A binder at this site on a bacterial SCP orthologue domain-containing protein has to deal with two kinds of surface. The helices present mostly nonpolar side chains, while the adjoining loops mix charged groups with backbone that needs new hydrogen-bond partners once water is displaced. The binder here was a nanobody, with both chains numbered sequentially rather than by an antibody scheme. All structures and outcomes were computational predictions, and none was tested experimentally.

Target sequence: MPARLQPADPAAVAAALAHDDRSRAELKLLVKHFLAVLSERAPGASVEVRVPPYAAAQVIPGVRHTRGTPPAVVELDATTWIDLATGRLAWSQAMAEGRVRASGERADLSPHLPLGDAPTTS

Starting nanobody: QVQLVESGGGLVQAGGSLRLSCAASGSTISSIFTGWYRQAPGKQRELVAAILVYGITEYADSVKGRFTLSRDNAKNTVYLQMNSLKPEDTAVYYCNVRKGNDYWGQGTQVTVSS

Structure prediction before any mutation:
Amino acid sequence: MPARLQPADPAAVAAALAHDDRSRAELKLLVKHFLAVLSERAPGASVEVRVPPYAAAQVIPGVRHTRGTPPAVVELDATTWIDLATGRLAWSQAMAEGRVRASGERADLSPHLPLGDAPTTS
Amino acid sequence: QVQLVESGGGLVQAGGSLRLSCAASGSTISSIFTGWYRQAPGKQRELVAAILVYGITEYADSVKGRFTLSRDNAKNTVYLQMNSLKPEDTAVYYCNVRKGNDYWGQGTQVTVSS
Repeated sequence: MPARLQPADPAAVAAALAHDDRSRAELKLLVKHFLAVLSERAPGASVEVRVPPYAAAQVIPGVRHTRGTPPAVVELDATTWIDLATGRLAWSQAMAEGRVRASGERADLSPHLPLGDAPTTS
Repeated sequence: QVQLVESGGGLVQAGGSLRLSCAASGSTISSIFTGWYRQAPGKQRELVAAILVYGITEYADSVKGRFTLSRDNAKNTVYLQMNSLKPEDTAVYYCNVRKGNDYWGQGTQVTVSS
């Protein structure tokens, strides 16, 4: 039983990415997949990335973590999340265009983007 | 600290072909966003073609069927084959790599005479 999101089958991801007009199921698959990849690349709980209505995940090691304090929040829609994850959209551009809502100023995902292949554990 | 060097631009008659090359150093370009943008005088820079993660390719509508993007991972180089060139394709063409930050080449001029 998984305790967190797991990456989806690579063939299913590639198929969903190839579609111009993605179904709700394809959006859910892609959102969950890329959150899982980020979770594996940068495990932790300092930032909660929320992609309503599909999924959320806590990621990134605890920088400036305090006891009992909720993580910083990054919220964005599915299209923005997928565009960031695939590299179509730069993080700085998404922030400048107001496509990302952040609680606190320390949630910078750019060092982890794009989320192409599953990262090595090393 | 990715460095990008474009080549292959020049002057060509309408209907002709050019192949642009972008050699990258400082990072491998497989598995990251790599693409070509262009900017004509007085216009905004626009995406021409890109390879996204998982090998997804995208082309501007104005170049579909005429331009082909490819990547040689062994040479860490991306190519843009431009066929059936039109005067409207005249622009400075920039290679772009997106890895955390955007990295840009110096640009290469393509001029298509009628």

In the nanobody's CDR1, S31 hydrogen-bonded to target D117, I32 lay against target P114, and F33 covered target G87 and R88. In CDR2, L52 rested on target T86 and R88, V53 made a backbone hydrogen bond with that threonine, and E58 formed a salt bridge with that arginine. Binder Y54 and I56 faced the helices. In CDR3, R98 hydrogen-bonded to the backbone of target G87 and R88, and G100 to that of target L113. Each mutant was compared with its parent, the best design up to that point.

S31K with R98Y was predicted to be severely damaging. The mutations replaced the serine bonded to target D117 and the arginine bonded to the target's G87 and R88 backbone, and the nanobody could no longer be placed reliably. Tyrosine probably could not reproduce arginine's array of donors, though either mutation may have contributed.

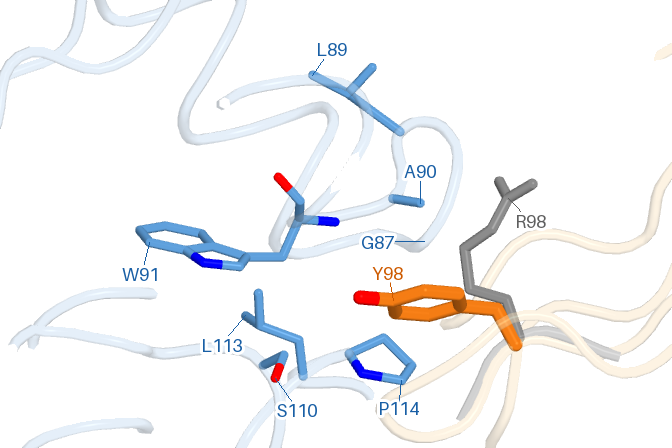
R98Y overlaid on the parent's pose, with the old side chain gray, the new one orange, and target residues including G87, L89 and A90 blue. Dashes in these pictures mark polar contacts in a single prediction; the text counts only contacts that most of the models share.

I32L with I56V came out ahead in the prediction and became the parent. Leucine kept the contact with target P114, while the smaller valine stayed on target L17 and let go of A18. Binder V53 also gained target F34, and binder R98 gained target L89, suggesting that conservative changes of shape let the neighbours settle more closely.

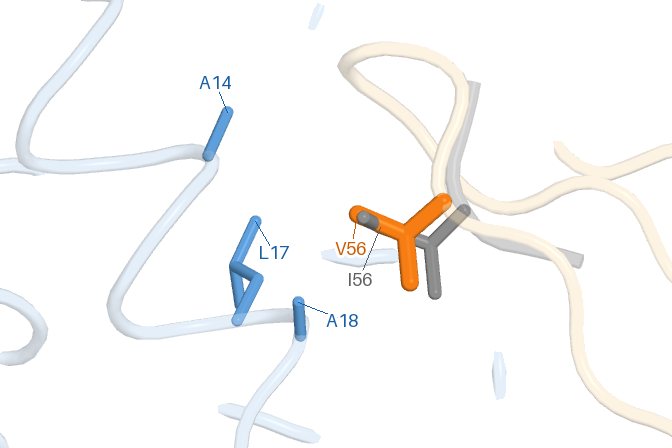
I56V beside target A14, L17 and A18.

S31P with L52S was expected to give a much weaker binder. Binder S31 had only grazed the target in this parent, but L52 had rested on target T86, and no dependable pose emerged. Lost nonpolar contact and a loop constrained by proline were both plausible causes.

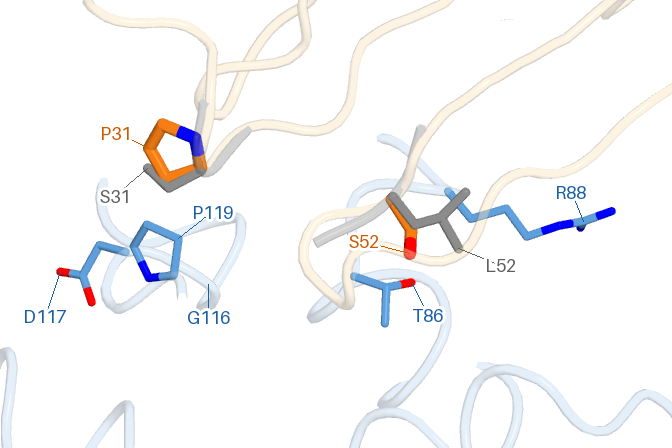
S31P and L52S overlaid on the parent's pose, near target T86, R88 and D117.

R98I with D102Y was far inferior by the score. Binder D102 had scarcely reached target A90, whereas R98 had both lain along that loop and hydrogen-bonded to its backbone. An isoleucine side chain has no donors, which may explain why the docking became uncertain.

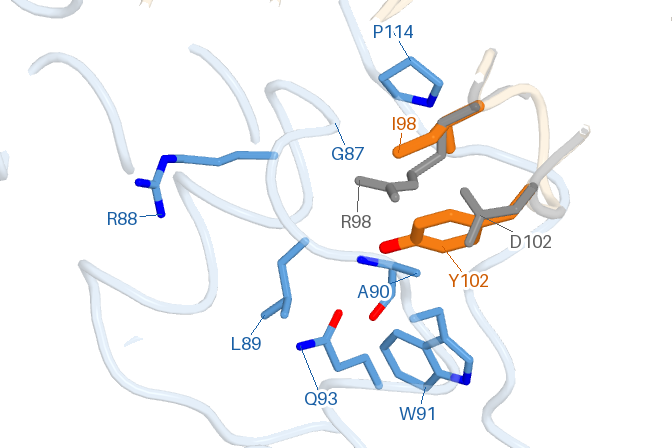
R98I and D102Y overlaid on the parent's pose, along target G87 to W91.

The mutant carrying V56Y and R98Y fell far behind in the prediction. It put large rings in place of the valine on target L17 and the arginine along target G87 to A90, and had no convincing binding mode. Suspicion again fell on losing the arginine, although crowding at the helix was also possible.

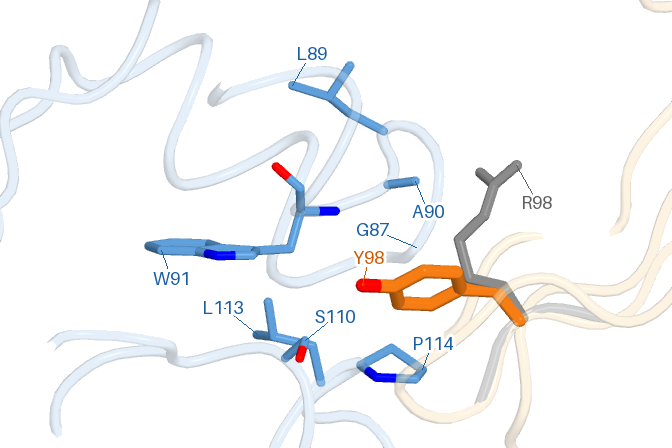
R98Y overlaid on the parent's pose, near target G87, A90 and L113.

L32Q with Y54E was expected to reduce affinity sharply. Binder L32 had covered target P114, and binder Y54 had nestled among target V13, L17 and F34 while hydrogen-bonding to H33. The mutant's position was unresolved, probably because polar groups, especially a carboxylate, are costly to bury against such surfaces.

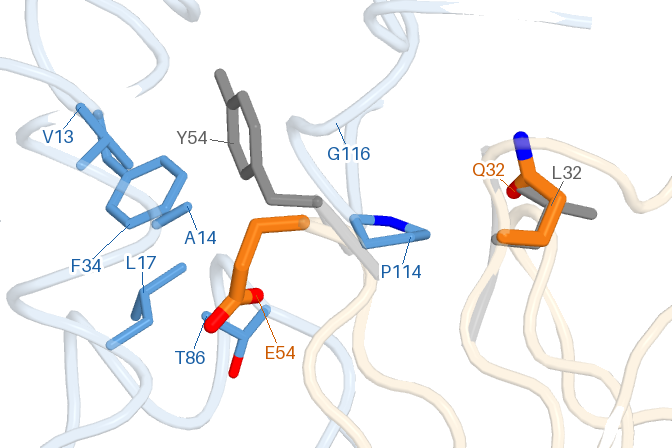
Y54E and L32Q overlaid on the parent's pose, with target V13, L17, F34 and P114.

S30W with D102M ranked far below the parent. Binder S30 had made no lasting contact, and tryptophan merely brushed target P119. Methionine leaned on target A90, which the aspartate had hardly reached. These contacts did not explain so large a loss.

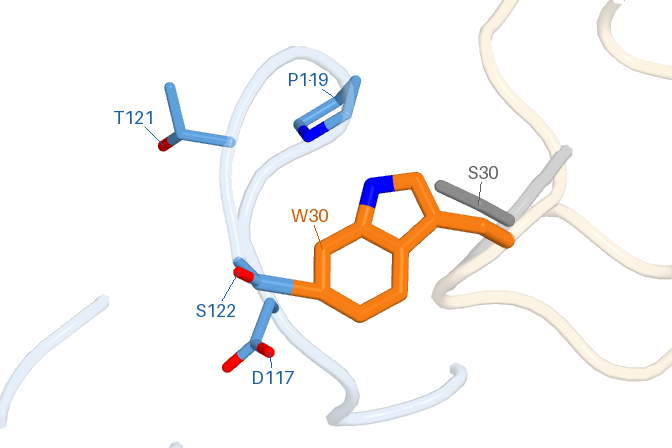
S30W near target D117, P119 and T121.

V53G with R98K was predicted to be highly damaging. Glycine removed the side chain that had fitted among target F34, T86, P114 and G116, and lysine kept the charge near target G87 without arginine's flat, branched head. No trustworthy pose remained, and either loss could have been responsible.

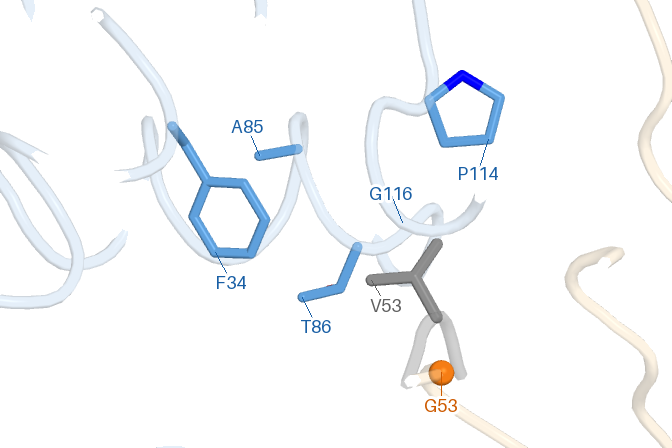
V53G among target F34, T86, P114 and G116.

S31I with E58P was inferior by the score. Binder position 31 stayed at the fringe, while proline touched target R88 without the glutamate's salt bridge. Binder L52 picked up target R88 and binder V56 reached target A18, but the added packing apparently did not repay the lost charge pairing or any backbone strain.

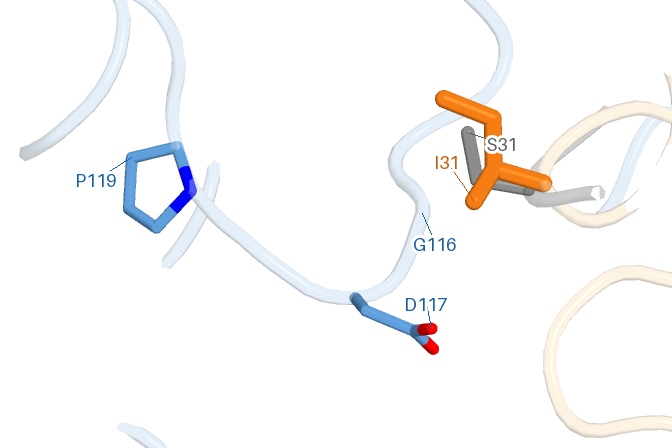
S31I near target G116, D117 and P119.

Y54V with E58R gave what was expected to be a far weaker binder. Valine lacked the reach and hydroxyl of the tyrosine bonded to target H33, and arginine put a like charge where glutamate had paired with target R88. Both seemed unfavourable, though the complex was too uncertain to inspect.

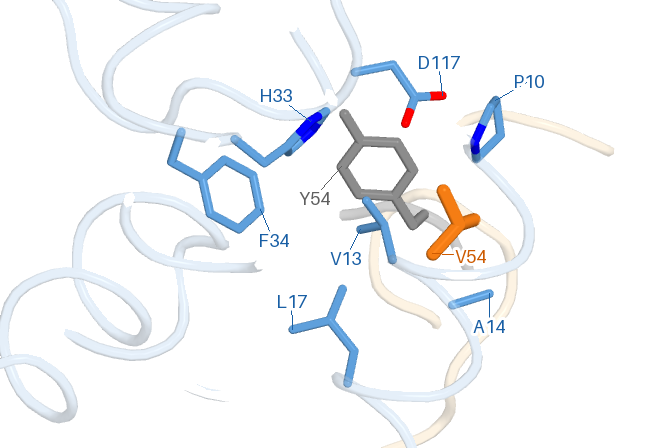
Y54V among target V13, L17, H33 and F34.

Y54F with K99Q came out far behind in the prediction. Phenylalanine kept the ring but could not hydrogen-bond to target H33, while binder K99 had only skimmed target L113 and P114. The loss of a defined pose hinted that the hydroxyl mattered, but an effect of removing the lysine could not be excluded.

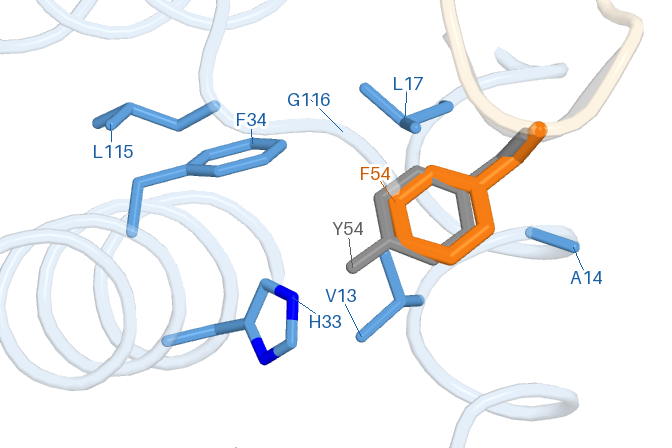
Y54F beside target L17, H33 and F34.

T34V with T57I was predicted to be advantageous, and both mutations were carried forward. Neither binder position held a steady target contact before or after, so the interface offered no direct explanation. Replacing threonines with nonpolar, similarly branched residues may have supported the binding loops from within the nanobody.

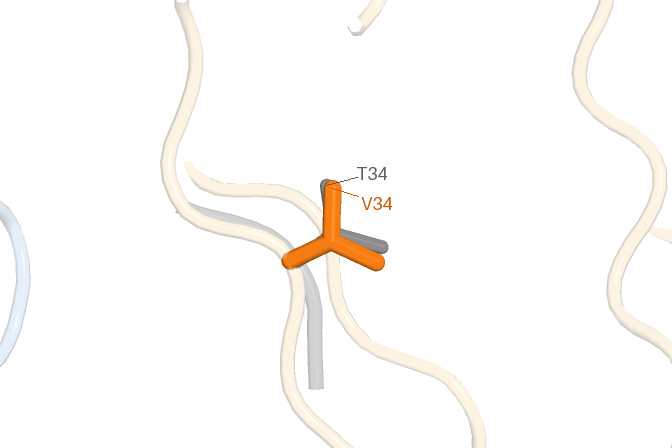
T34V, with no target residue near enough to be drawn.

L52S with E58M was expected to reduce affinity greatly. In the parent, leucine lay against target T86 and R88, and glutamate balanced that arginine's charge. Removing both kinds of partner from the same target residue may be why the nanobody found no settled position.

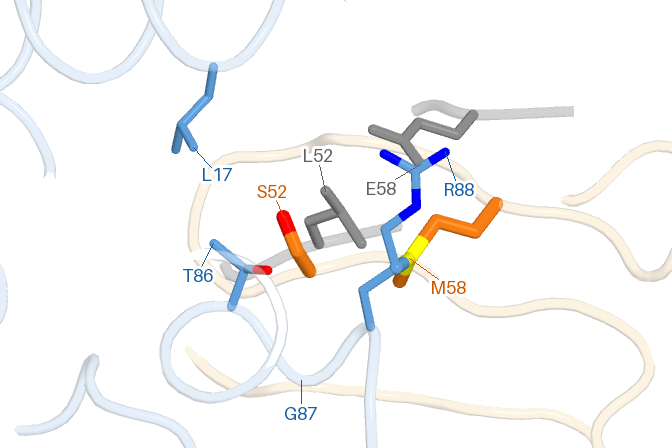
E58M and L52S near target L17, T86 and R88.

F33Y with K99H was superior by the score and became the new parent. Tyrosine covered target G87 and R88 as phenylalanine had, and histidine, like lysine, made only glancing contact with target L113 and P114. A more polar ring might suit that loop, but the unchanged contacts neither explained the gain nor assigned it to one mutation.

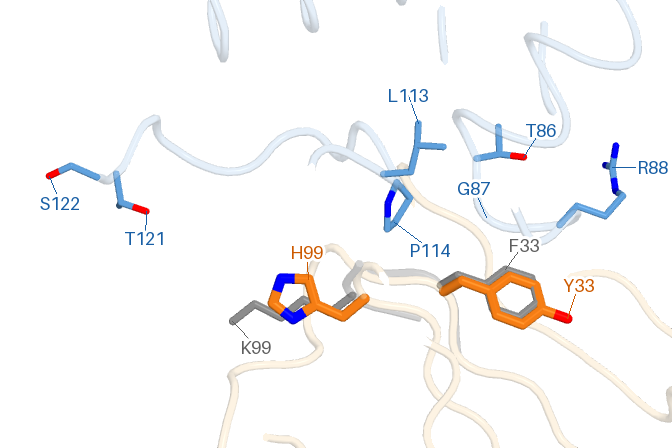
F33Y and K99H with target G87, R88, L113 and P114.

E58D with G100L was predicted to be strongly damaging. Aspartate shortened the acid that had reached target R88, and leucine added bulk where the binder's backbone had bonded to target L113. With no reliable pose, I could not distinguish an overstretched salt bridge from a distorted CDR3.

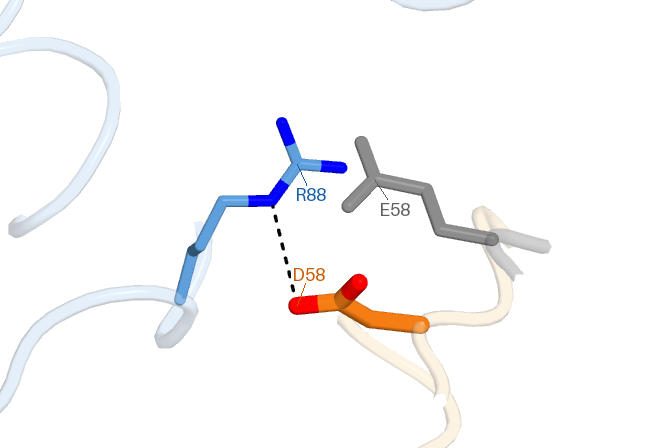
E58D beside target R88.

Y33K with L52I came out behind the parent. Isoleucine preserved the contacts with target T86 and R88, but lysine kept only target G87 and lost R88, even as binder E58 gained packing on that arginine. Exchanging a ring for a positive charge beside an arginine seemed the likelier cost.

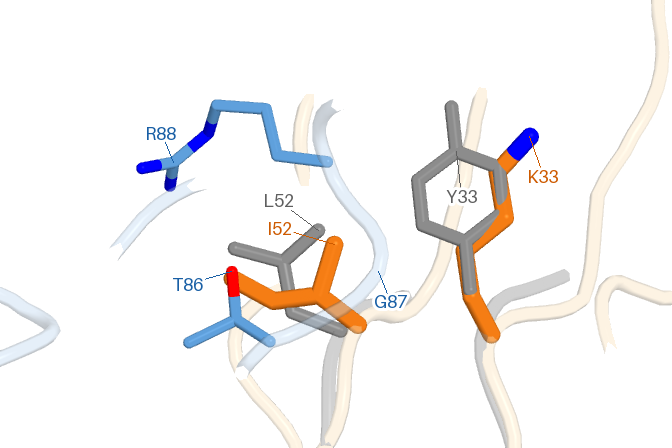
Y33K and L52I against target T86, G87 and R88.

L32R with V56P was expected to make a much weaker binder. The parent's side chains had provided nonpolar cover for target P114 and L17, respectively, and the mutant could not be docked with confidence. Arginine may have suited the target proline poorly, while the new proline could have bent CDR2.

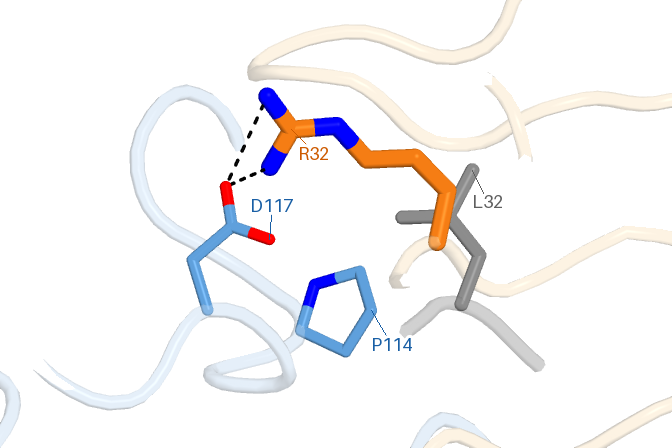
L32R near target P114 and D117.

V53T with Y54K was inferior by a wide margin in the score. In this parent, binder Y54 contacted target P10, A14, G116 and D117 as well as its earlier partners, and binder V53 still lay against target F34 and P114. Adding a hydroxyl and a charge to this largely nonpolar patch, while removing the ring, probably accounted for the ill-defined complex.

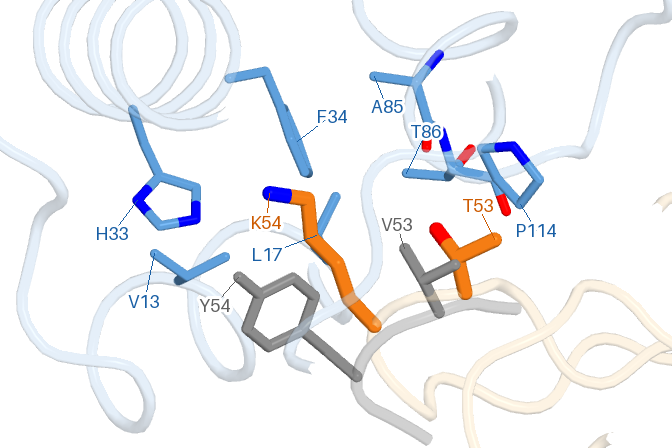
Y54K and V53T overlaid on the parent's pose, among target L17, H33, F34 and T86.

Y33N with R98K was predicted to be very damaging. The mutations removed the ring over target G87 and R88 and the guanidinium bonded to the G87 backbone, leaving no credible pose. As with the earlier lysine mutant at binder position 98, charge alone may have been insufficient, but the accompanying mutation again prevented a firm conclusion.

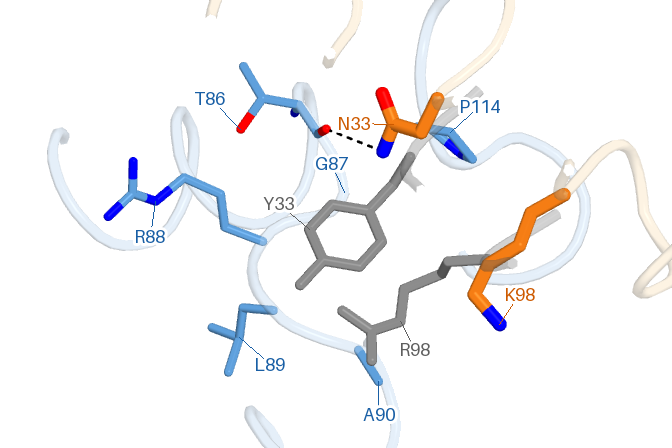
Y33N and R98K along target T86 to A90.

The best design overall carried I32L, I56V, T34V, T57I, F33Y and K99H. It came out far ahead of the starting nanobody and had a confidently predicted interface.

Final nanobody: QVQLVESGGGLVQAGGSLRLSCAASGSTISSLYVGWYRQAPGKQRELVAAILVYGVIEYADSVKGRFTLSRDNAKNTVYLQMNSLKPEDTAVYYCNVRHGNDYWGQGTQVTVSS

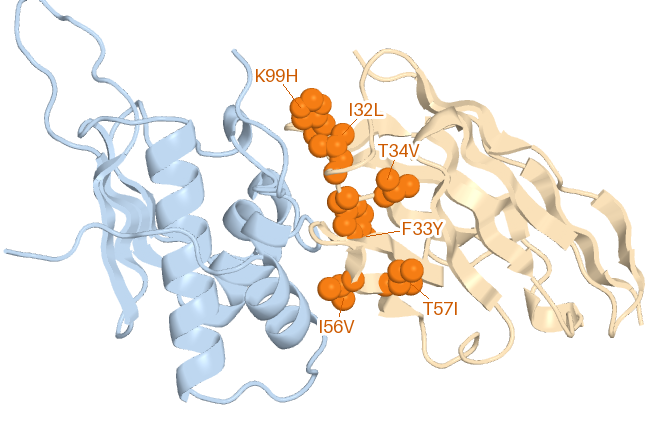
The final complex, with the target pale blue, the binder pale orange, and side chains that differ from the start shown as orange spheres.

The predictions favoured a nonpolar centre built on binder V53 and Y54, with valine against target F34 and P114 and its backbone bonded to T86, and tyrosine among the helices, hydrogen-bonded to target H33. On either side they favoured aliphatic residues, leucine at binder position 32 over target P114 and valine at 56 on target L17. Target R88 was best served by an aromatic ring at binder position 33, an aliphatic side chain at 52 and glutamate at 58. In CDR3, R98 and G100 supplied hydrogen bonds to the target backbone at G87 and L113.

Because mutations came in pairs, these individual preferences remained inferences. The predictions disfavoured mutants that put charge or new polarity on the nonpolar contacts, introduced proline into the loops, or replaced binder Y54, E58 or R98, even with close relatives. They favoured conservative changes around those residues, including at positions that made no steady contact with the target.